Target, the CRISPR-associated endoribonuclease Cas2 from Myxococcota: MRRHYLVTYDISNDLRLRRVHAIVRDFGQAVQYSVFLARLNEAQRAELRRQLSQVIHHEEDQVLLFDLGLVHGVHEIELPRHEAIGRAIDSDTRRVVVI

Starting antibody Fv: VH: EVQLEQSGAELMKPGASVKISCKATGYTFTKHTIEWIKQRPGHSLEWIGEIDPRDDTIYYNEKVKGKVTFTADASSNTAYMQLSSLTSEDSAVYYCARDHRGLNYWGQGTTLTVSS VL: DIELTQSPATLSVTPGDSVSLSCRASQSIDQLLHWYQQKSHESPRLLIKYASELESGIPSRFSGSGSGTDFTLSINSVETEDFGVYFCQQVLSLPITFGGGTKLDIK

The two are predicted to dock like this:
């Protein structure tokens, strides 16, 4: 059972920033450089957290995971509620405009 | 106040080795990486590599592989760069810099002159 | 390696002029670009971080813009203390690289 997560981060060192980006890229789709959408079950969320905890500086860096609700169980995947102004979320995901 | 104080100028012969120090004060040494930058006269800045004093993670520019060695001593808040088998191409100013959202503090530079 | 091409190589101006300096990356680096100023016989100084964020203590006449491959450093009303060389730096991927520099000279 997977849930949608918005993963955002603010990393204060460029070496760690490159490491965090590489980690998060394996779990989700970049919507902006430091902002990802991911569909994670509990094991995947735990593994993401474990990898990030090994890299970040816990006093200087921040990673936030926002739980955006259940993934509905079809191959056509609903995006969480959002509104795009300017460039849309890329590629093979459906866009939802919510006001 | 954050400061990076580098060791003084060096005049060396080809084939020798030199060790440049970078002493950090004014912040917790293990919170930020130290970057090493080379600048030959009239040239741009060249990244040599970086060390994270927290866990001694090191990355070298491939161009300097086998030429440089980084170390860090948390007890003295000092990073070191050793250059071996010196040639005239190693003559440059060498900077250490702290990375916190960019290279926000730089050492004063260490001038290395290698002449026969 | 990601190559950064700065132009022009030299820019001669009178104090009070406004100028723009260009940095072009050989591939997209998003906003992972910093700008530095180096005066003669001094260490570089961080001006702009992440393409557009002004470093603390830097005068507001400096600004940065761009994303992807094309980046601009702007100086509104150049002052005599602004003459020197300006470098861009990409931090997206190893090896970290700098541009060749733009020298800002008095006319």
């Amino acid at each position: 059972m997977r849930r949608h997560y918005l993963v955002t981060y603010d990393i204060s060192n460029d070496l760690r920033l490159r490491r965090v980006h590489a980690i998060v890229r394996d779990f989700g789709q970049a919507v902006q450089y430091s902002v990802f959408l991911a569909r994670l079950n509990e094991a995947q969320r735990a593994e993401l957290r474990r990898q990030l905890s090994q890299v970040i500086h816990h006093e200087e860096d921040q990673v936030l995971l926002f739980d955006l609700g259940l993934v509905h169980g079809v191959h056509e995947i609903e995006l969480p509620r959002h509104e795009a102004i300017g460039r849309a979320i890329d590629s093979d995901t459906r866009r939802v405009v919510v006001i | 106040e954050v400061q990076l104080e580098q060791s003084g100028a060096e005049l060396m012969k080809p084939g020798a080795s030199v060790k440049i120090s970078c002493k950090a004060t004014g912040y917790t040494f293990t919170k930020h990486t130290i970057e090493w930058i080379k600048q030959r006269p009239g040239h741009s800045l060249e990244w040599i590599g970086e060390i994270d004093p927290r866990d001694d993670t090191i990355y070298y520019n491939e161009k300097v592989k086998g030429k440089v060695t980084f170390t860090a001593d948390a007890s003295s808040n000092t990073a070191y760069m050793q250059l071996s088998s010196l040639t005239s191409e190693d003559s440059a100013v060498y900077y250490c810099a702290r990375d916190h959202r960019g290279l926000n503090y730089w050492g004063q530079g260490t001038t290395l002159t290698v002449s026969s | 390696d990601i190559e950064l091409t700065q132009s022009p190589a030299t820019l001669s101006v009178t104090p009070g002029d406004s100028v723009s300096l260009s940095c072009r990356a050989s591939q997209s680096i998003d906003q992972l670009l910093h700008w530095y100023q180096q005066k003669s016989h001094e260490s570089p100084r961080l001006l702009i971080k992440y393409a557009s964020e002004l470093e603390s203590g830097i005068p507001s006449r400096f600004s940065g813009s761009g994303s992807g491959t094309d980046f601009t450093l702007s100086i509104n009303s150049v002052e005599t203390e602004d003459f020197g060389v300006y470098f861009c730096q990409q931090v997206l991927s190893l090896p970290i690289t700098f541009g060749g520099g733009t020298k800002l000279d008095i006319k």

The site centred on a Cas2 loop carrying Ser12 and Asn13 and the following helix, from Asp14 to Arg19, with Asp10, Tyr33, His57 and Glu60 around them. Antibody residues are marked HC (heavy chain) or LC (light chain) and numbered sequentially along each chain; unmarked residues belong to Cas2. All structures and binding effects here were computed, not measured.

The first candidate changed HC Glu50 to Asp and LC Ser93 to Glu. The glutamate, in CDR-H2, had lain against Leu15 and formed a salt bridge with Arg18, which the CDR-L3 serine only grazed. Predicted binding was weaker, so the starting design remained the template. No reliable pose emerged. The shorter aspartate may have struggled to reach Arg18, but the changes were not separated.

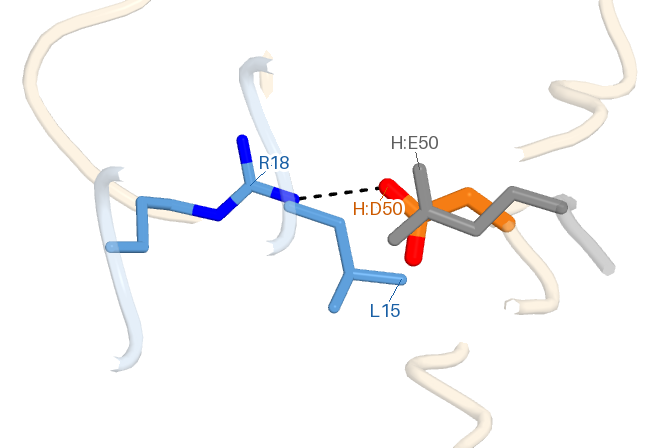
HC Glu50 to Asp beside Leu15 and Arg18, with the old side chain gray, the new one orange and target residues blue. These views use one predicted model apiece and draw its polar contacts as dashes; some don't hold up in repeat predictions, and the text doesn't count them.

Next came LC Asp30 to Glu, at a CDR-L1 position resting on Tyr33. Computed binding stayed about the same, and the change was not kept. The glutamate also rested on Tyr33, suggesting that this contact was indifferent to the extra length.

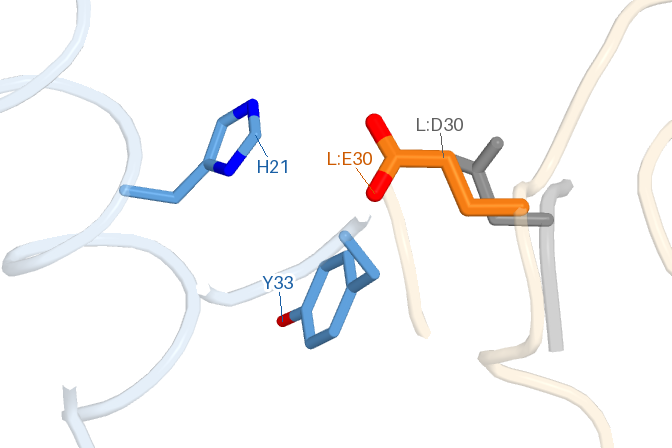
LC Asp30 to Glu, with His21 and Tyr33.

HC Arg101 to Gly altered a CDR-H3 residue that had formed a salt bridge with Asp10, packed against Ser12 and hydrogen-bonded to it backbone to backbone. This candidate was predicted to bind far worse and could not be placed with confidence. Glycine cannot pair with Asp10, and its flexibility may also have loosened the loop.

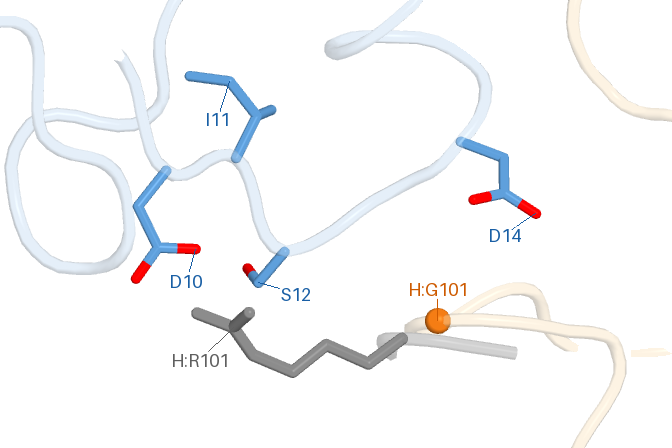
HC Arg101 to Gly, with Asp10, Ile11, Ser12 and Asp14.

HC Lys31 to Arg was paired with LC Tyr50 to Ser. The CDR-H1 lysine had salt-bridged Glu59 and Glu60, touched His57 and bonded to Arg16 through its backbone; the CDR-L2 tyrosine had hydrogen-bonded to Asp14. The pair came out behind in the prediction, with an uncertain pose. Serine was probably too short to reach Asp14, though the bulkier arginine could also have contributed.

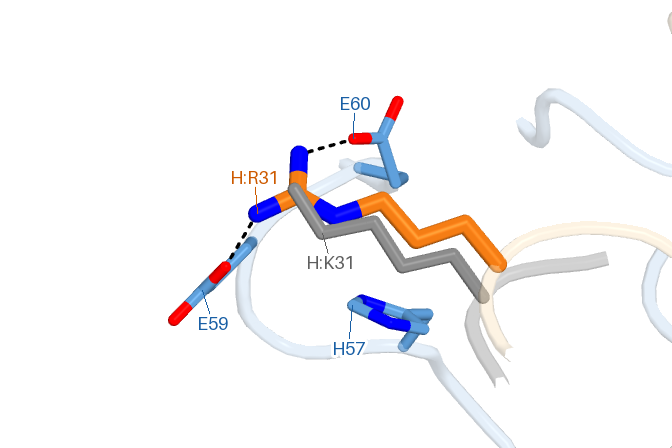
HC Lys31 to Arg, with His57, Glu59 and Glu60.

Another candidate combined HC His32 to Gln with HC Asp99 to Ala. The CDR-H1 histidine had only brushed Glu60. The CDR-H3 aspartate had hydrogen-bonded to Asn13 and the backbone of Asp14, while sitting near the negative charge of Asp14. Computed binding went up sharply, and both changes entered the template. The glutamine hydrogen-bonded to Ser12 and Asn13, and the alanine kept just a backbone bond to Asn13. Relief of charge repulsion, the new polar contacts, or both could explain the gain.

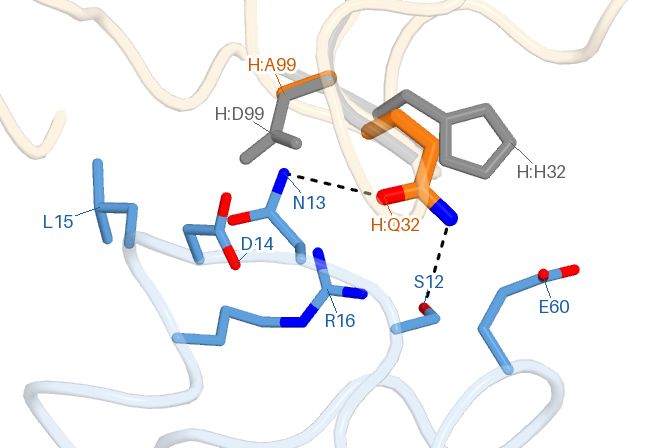
HC Asp99 to Ala and HC His32 to Gln, with Ser12 through Arg16 and Glu60.

HC Arg54 to Pro followed in CDR-H2. The arginine had bonded to the backbone of Val55 and Ile56, close to the like charges of Arg16 and Arg19. The change was predicted to impair binding severely and left no dependable pose. Lost hydrogen bonds or proline's backbone constraint may have outweighed any relief of repulsion.

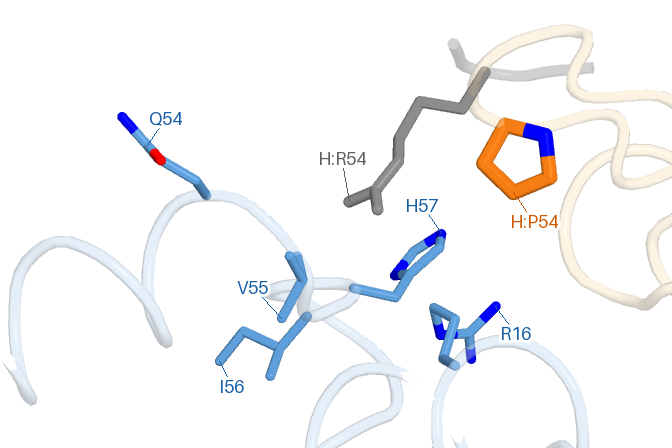
HC Arg54 to Pro, with Arg16 and Gln54 through His57.

HC Arg101 to Val returned to the partner of Asp10 and Ser12. Computed binding went down steeply, and the pose was uncertain. Valine, like glycine, lacks both the reach and the charge for Asp10, a plausible common cause.

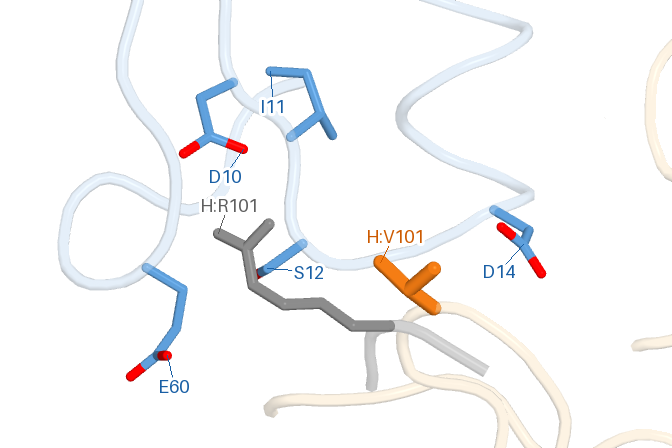
HC Arg101 to Val, with Asp10, Ile11, Ser12, Asp14 and Glu60.

In CDR-H2, HC Thr57 to His replaced a hydrogen-bond partner of Arg19. Predicted binding was much weaker. The histidine scarcely met Arg19, HC Gln32 lost its bonds to Ser12 and Asn13, and HC Thr33 stopped packing against Asn13. The larger side chain seemed to disturb the fit of neighbouring CDR-H1.

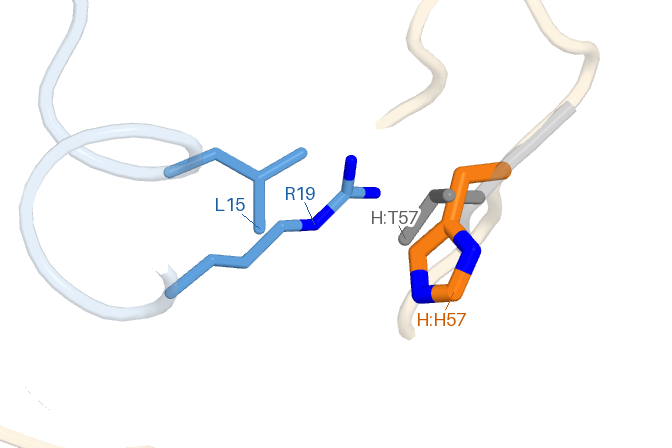
HC Thr57 to His, with Leu15 and Arg19.

HC Gly102 to Glu came with LC Val91 to Arg. The CDR-H3 glycine had lightly touched Asp14, while the CDR-L3 valine had packed against it and made a backbone hydrogen bond to Arg18. The candidate came out far behind in the prediction, its placement unresolved. An acid near Asp14 and a base near Arg18 could each have brought repulsion and crowding.

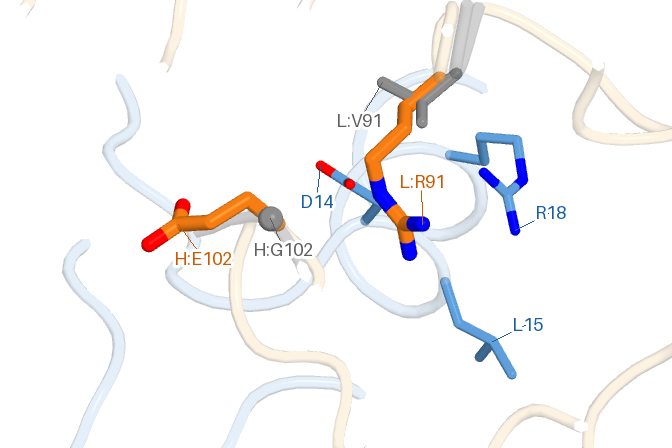
LC Val91 to Arg and HC Gly102 to Glu, laid onto the template's pose, with Asp14, Leu15 and Arg18.

HC Thr33 to Tyr changed a CDR-H1 residue that had hydrogen-bonded to Asn13 and nestled against Asn13 and Leu15. It was predicted to bind much worse, without a trustworthy pose. The aromatic ring was probably too large for the space that threonine filled.

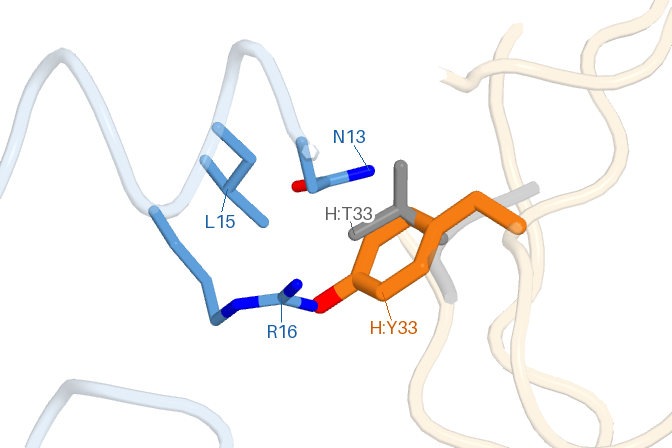
HC Thr33 to Tyr, with Asn13, Leu15 and Arg16.

HC Ala99 to Ile was combined with LC Tyr50 to Met. The alanine's backbone had bonded to Asn13, and the tyrosine to Asp14. Predicted binding was far weaker, and no clear pose resulted. Branched isoleucine may have crowded the loop, and methionine has no hydroxyl to offer Asp14; either could have been responsible.

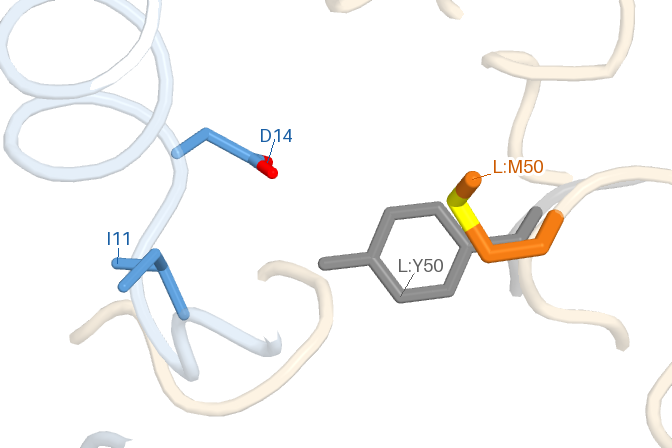
LC Tyr50 to Met, laid onto the template's pose, with Ile11 and Asp14.

The next candidate carried HC Thr57 to Tyr and LC Val91 to Lys. The threonine had bonded to Arg19, and the valine had contacted Asp14 and Arg18. Together they were predicted to impair binding greatly, leaving the contacts undetermined. Both positions had again received larger residues, so crowding was plausible, as was repulsion between the lysine and Arg18.

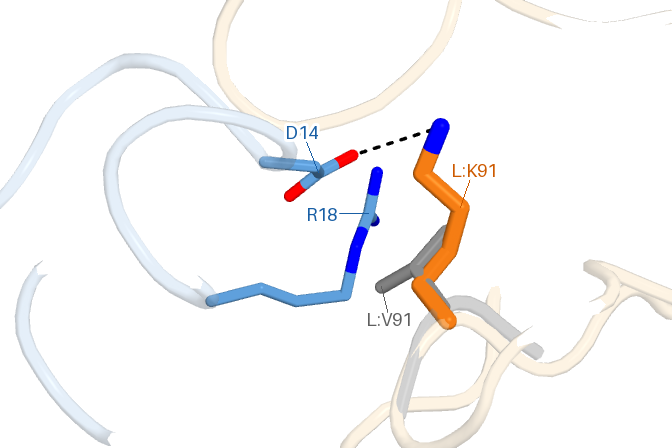
LC Val91 to Lys, with Asp14 and Arg18.

HC Thr33 to Ser and HC Ala99 to Leu altered two hydrogen-bond partners of Asn13, the threonine also lying against Leu15. Computed binding went down markedly, with no reliable placement. Serine lacks a methyl group for packing, while leucine, like isoleucine, may have been too bulky. Their shares could not be told apart.

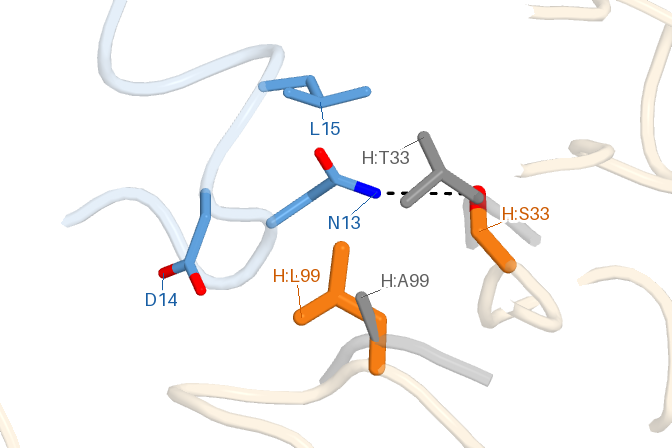
HC Thr33 to Ser and HC Ala99 to Leu, with Asn13, Asp14 and Leu15.

HC Asp52 to Tyr came with HC Arg101 to Lys. The CDR-H2 aspartate had only skimmed Leu15 and Arg16, and the arginine had held Asp10 and Ser12. This candidate was predicted to bind better and became the template. The tyrosine packed against Leu15 and Arg16 and hydrogen-bonded to the latter, while the lysine preserved the arginine's contacts. HC His100 gained contacts with Ser12 and Glu60, and HC Arg54 lost both its closeness to Arg16 and Arg19 and its bond to Val55. The ring may have filled a loosely packed spot, although neither change was tried alone.

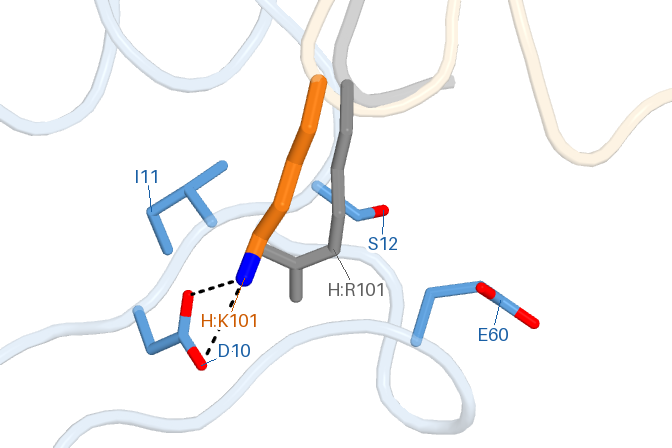
HC Arg101 to Lys, with Asp10, Ile11, Ser12 and Glu60.

LC Leu32 to Met changed a CDR-L1 residue that had leaned on Tyr33. Predicted binding was much stronger, and the change joined the template. The methionine lay against His21 instead, and the antibody shifted on the target. HC Lys31 gave up Arg16, His57 and Glu59 for a backbone bond to Asn13, HC Gln32 bonded to the Ser12 backbone, and HC Tyr52 gained packing with Asn13. The flexible, unbranched methionine may have allowed the whole interface to settle more favourably.

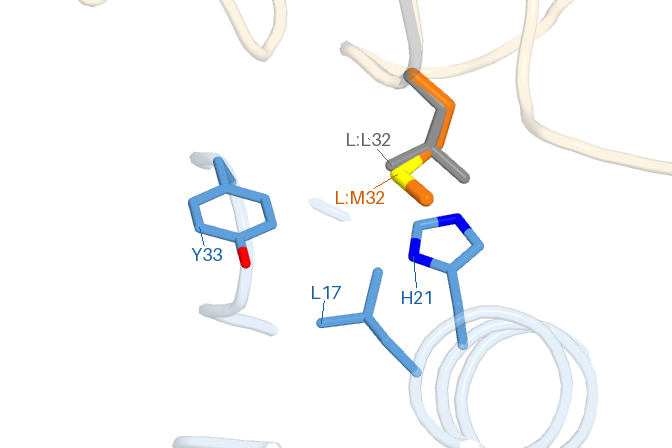
LC Leu32 to Met, with the old antibody laid onto the new pose beside Leu17, His21 and Tyr33.

HC Ala99 to Asp restored the starting residue where alanine now rested on Asp14. It came out behind in the prediction. The aspartate regained its hydrogen bonds to Asn13 and the Asp14 backbone, but again sat near the charge of Asp14. The pose shifted, returning HC Lys31 to its earlier partners. This single change showed a preference for alanine, probably because repulsion cost more than the extra bonds supplied.

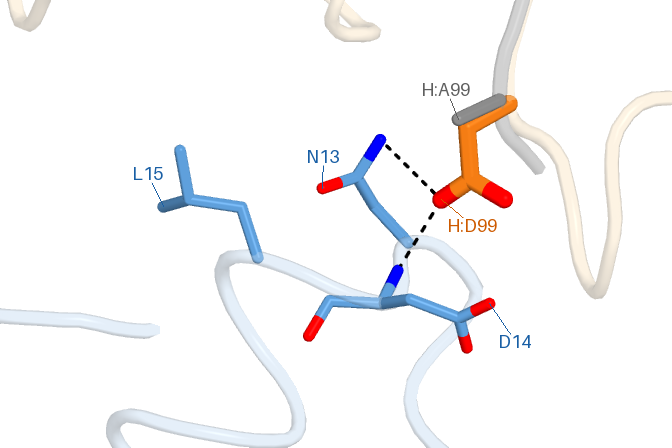
HC Ala99 to Asp, with the old antibody laid onto the new pose beside Asn13, Asp14 and Leu15.

HC Gln32 to Ser was paired with LC Asp30 to Glu. The glutamine had bonded to the Ser12 backbone; the aspartate by now hydrogen-bonded to His21, salt-bridged Arg25 and touched Ala30. The pair was predicted to bind far worse. The serine hardly reached Asn13, the glutamate kept only His21, and the pose shifted, with HC Lys31 back at its earlier partners. Either change could have been responsible, since the once neutral glutamate now displaced a residue with more to lose.

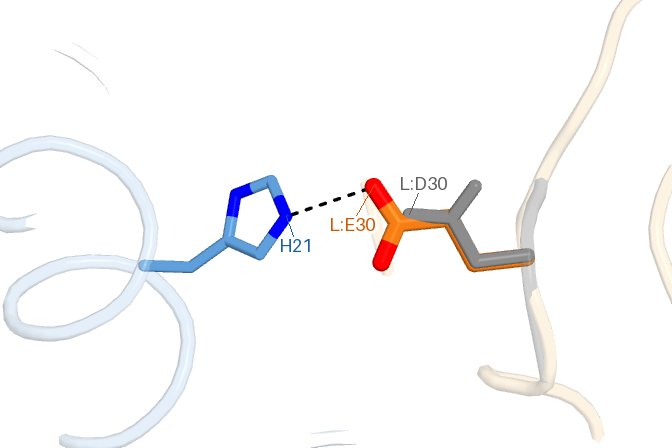
LC Asp30 to Glu, with the old antibody laid onto the new pose beside His21.

The best design carried HC His32 to Gln, HC Asp52 to Tyr, HC Asp99 to Ala, HC Arg101 to Lys and LC Leu32 to Met. It was predicted to bind far better than the start, with a confidently modelled interface.

Final antibody Fv: VH: EVQLEQSGAELMKPGASVKISCKATGYTFTKQTIEWIKQRPGHSLEWIGEIYPRDDTIYYNEKVKGKVTFTADASSNTAYMQLSSLTSEDSAVYYCARAHKGLNYWGQGTTLTVSS VL: DIELTQSPATLSVTPGDSVSLSCRASQSIDQMLHWYQQKSHESPRLLIKYASELESGIPSRFSGSGSGTDFTLSINSVETEDFGVYFCQQVLSLPITFGGGTKLDIK

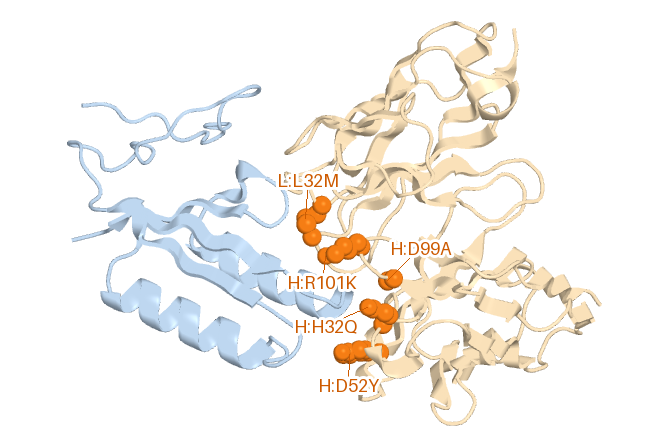
The whole final complex, with Cas2 pale blue, the antibody pale orange and the changed side chains as orange spheres.

The predictions favoured a close fit around Ser12 through Arg16: glutamine at HC 32 to bond with the loop, threonine at HC 33 and tyrosine at HC 52 against Leu15, and small, uncharged HC Ala99 and HC Gly102 beside Asp14. HC 101 did best with a long, basic side chain, although its contact in the final pose was a backbone bond to Asp14 rather than the bridge to Asp10. Complementary charges ringed this centre, with HC Glu50 at Arg18, LC Asp30 at Arg25 and HC Arg54 at Glu60. LC Met32 packed against His21, and LC Tyr50 against Leu17 and Tyr33.

The predictions disfavoured an acid at HC 99, rings at HC 33 or HC 57, proline at HC 54, and short, neutral residues at HC 101. Paired changes also argued, less firmly, against bulk at HC 99, an acid at HC 102, long bases at LC 91 and replacing LC Tyr50.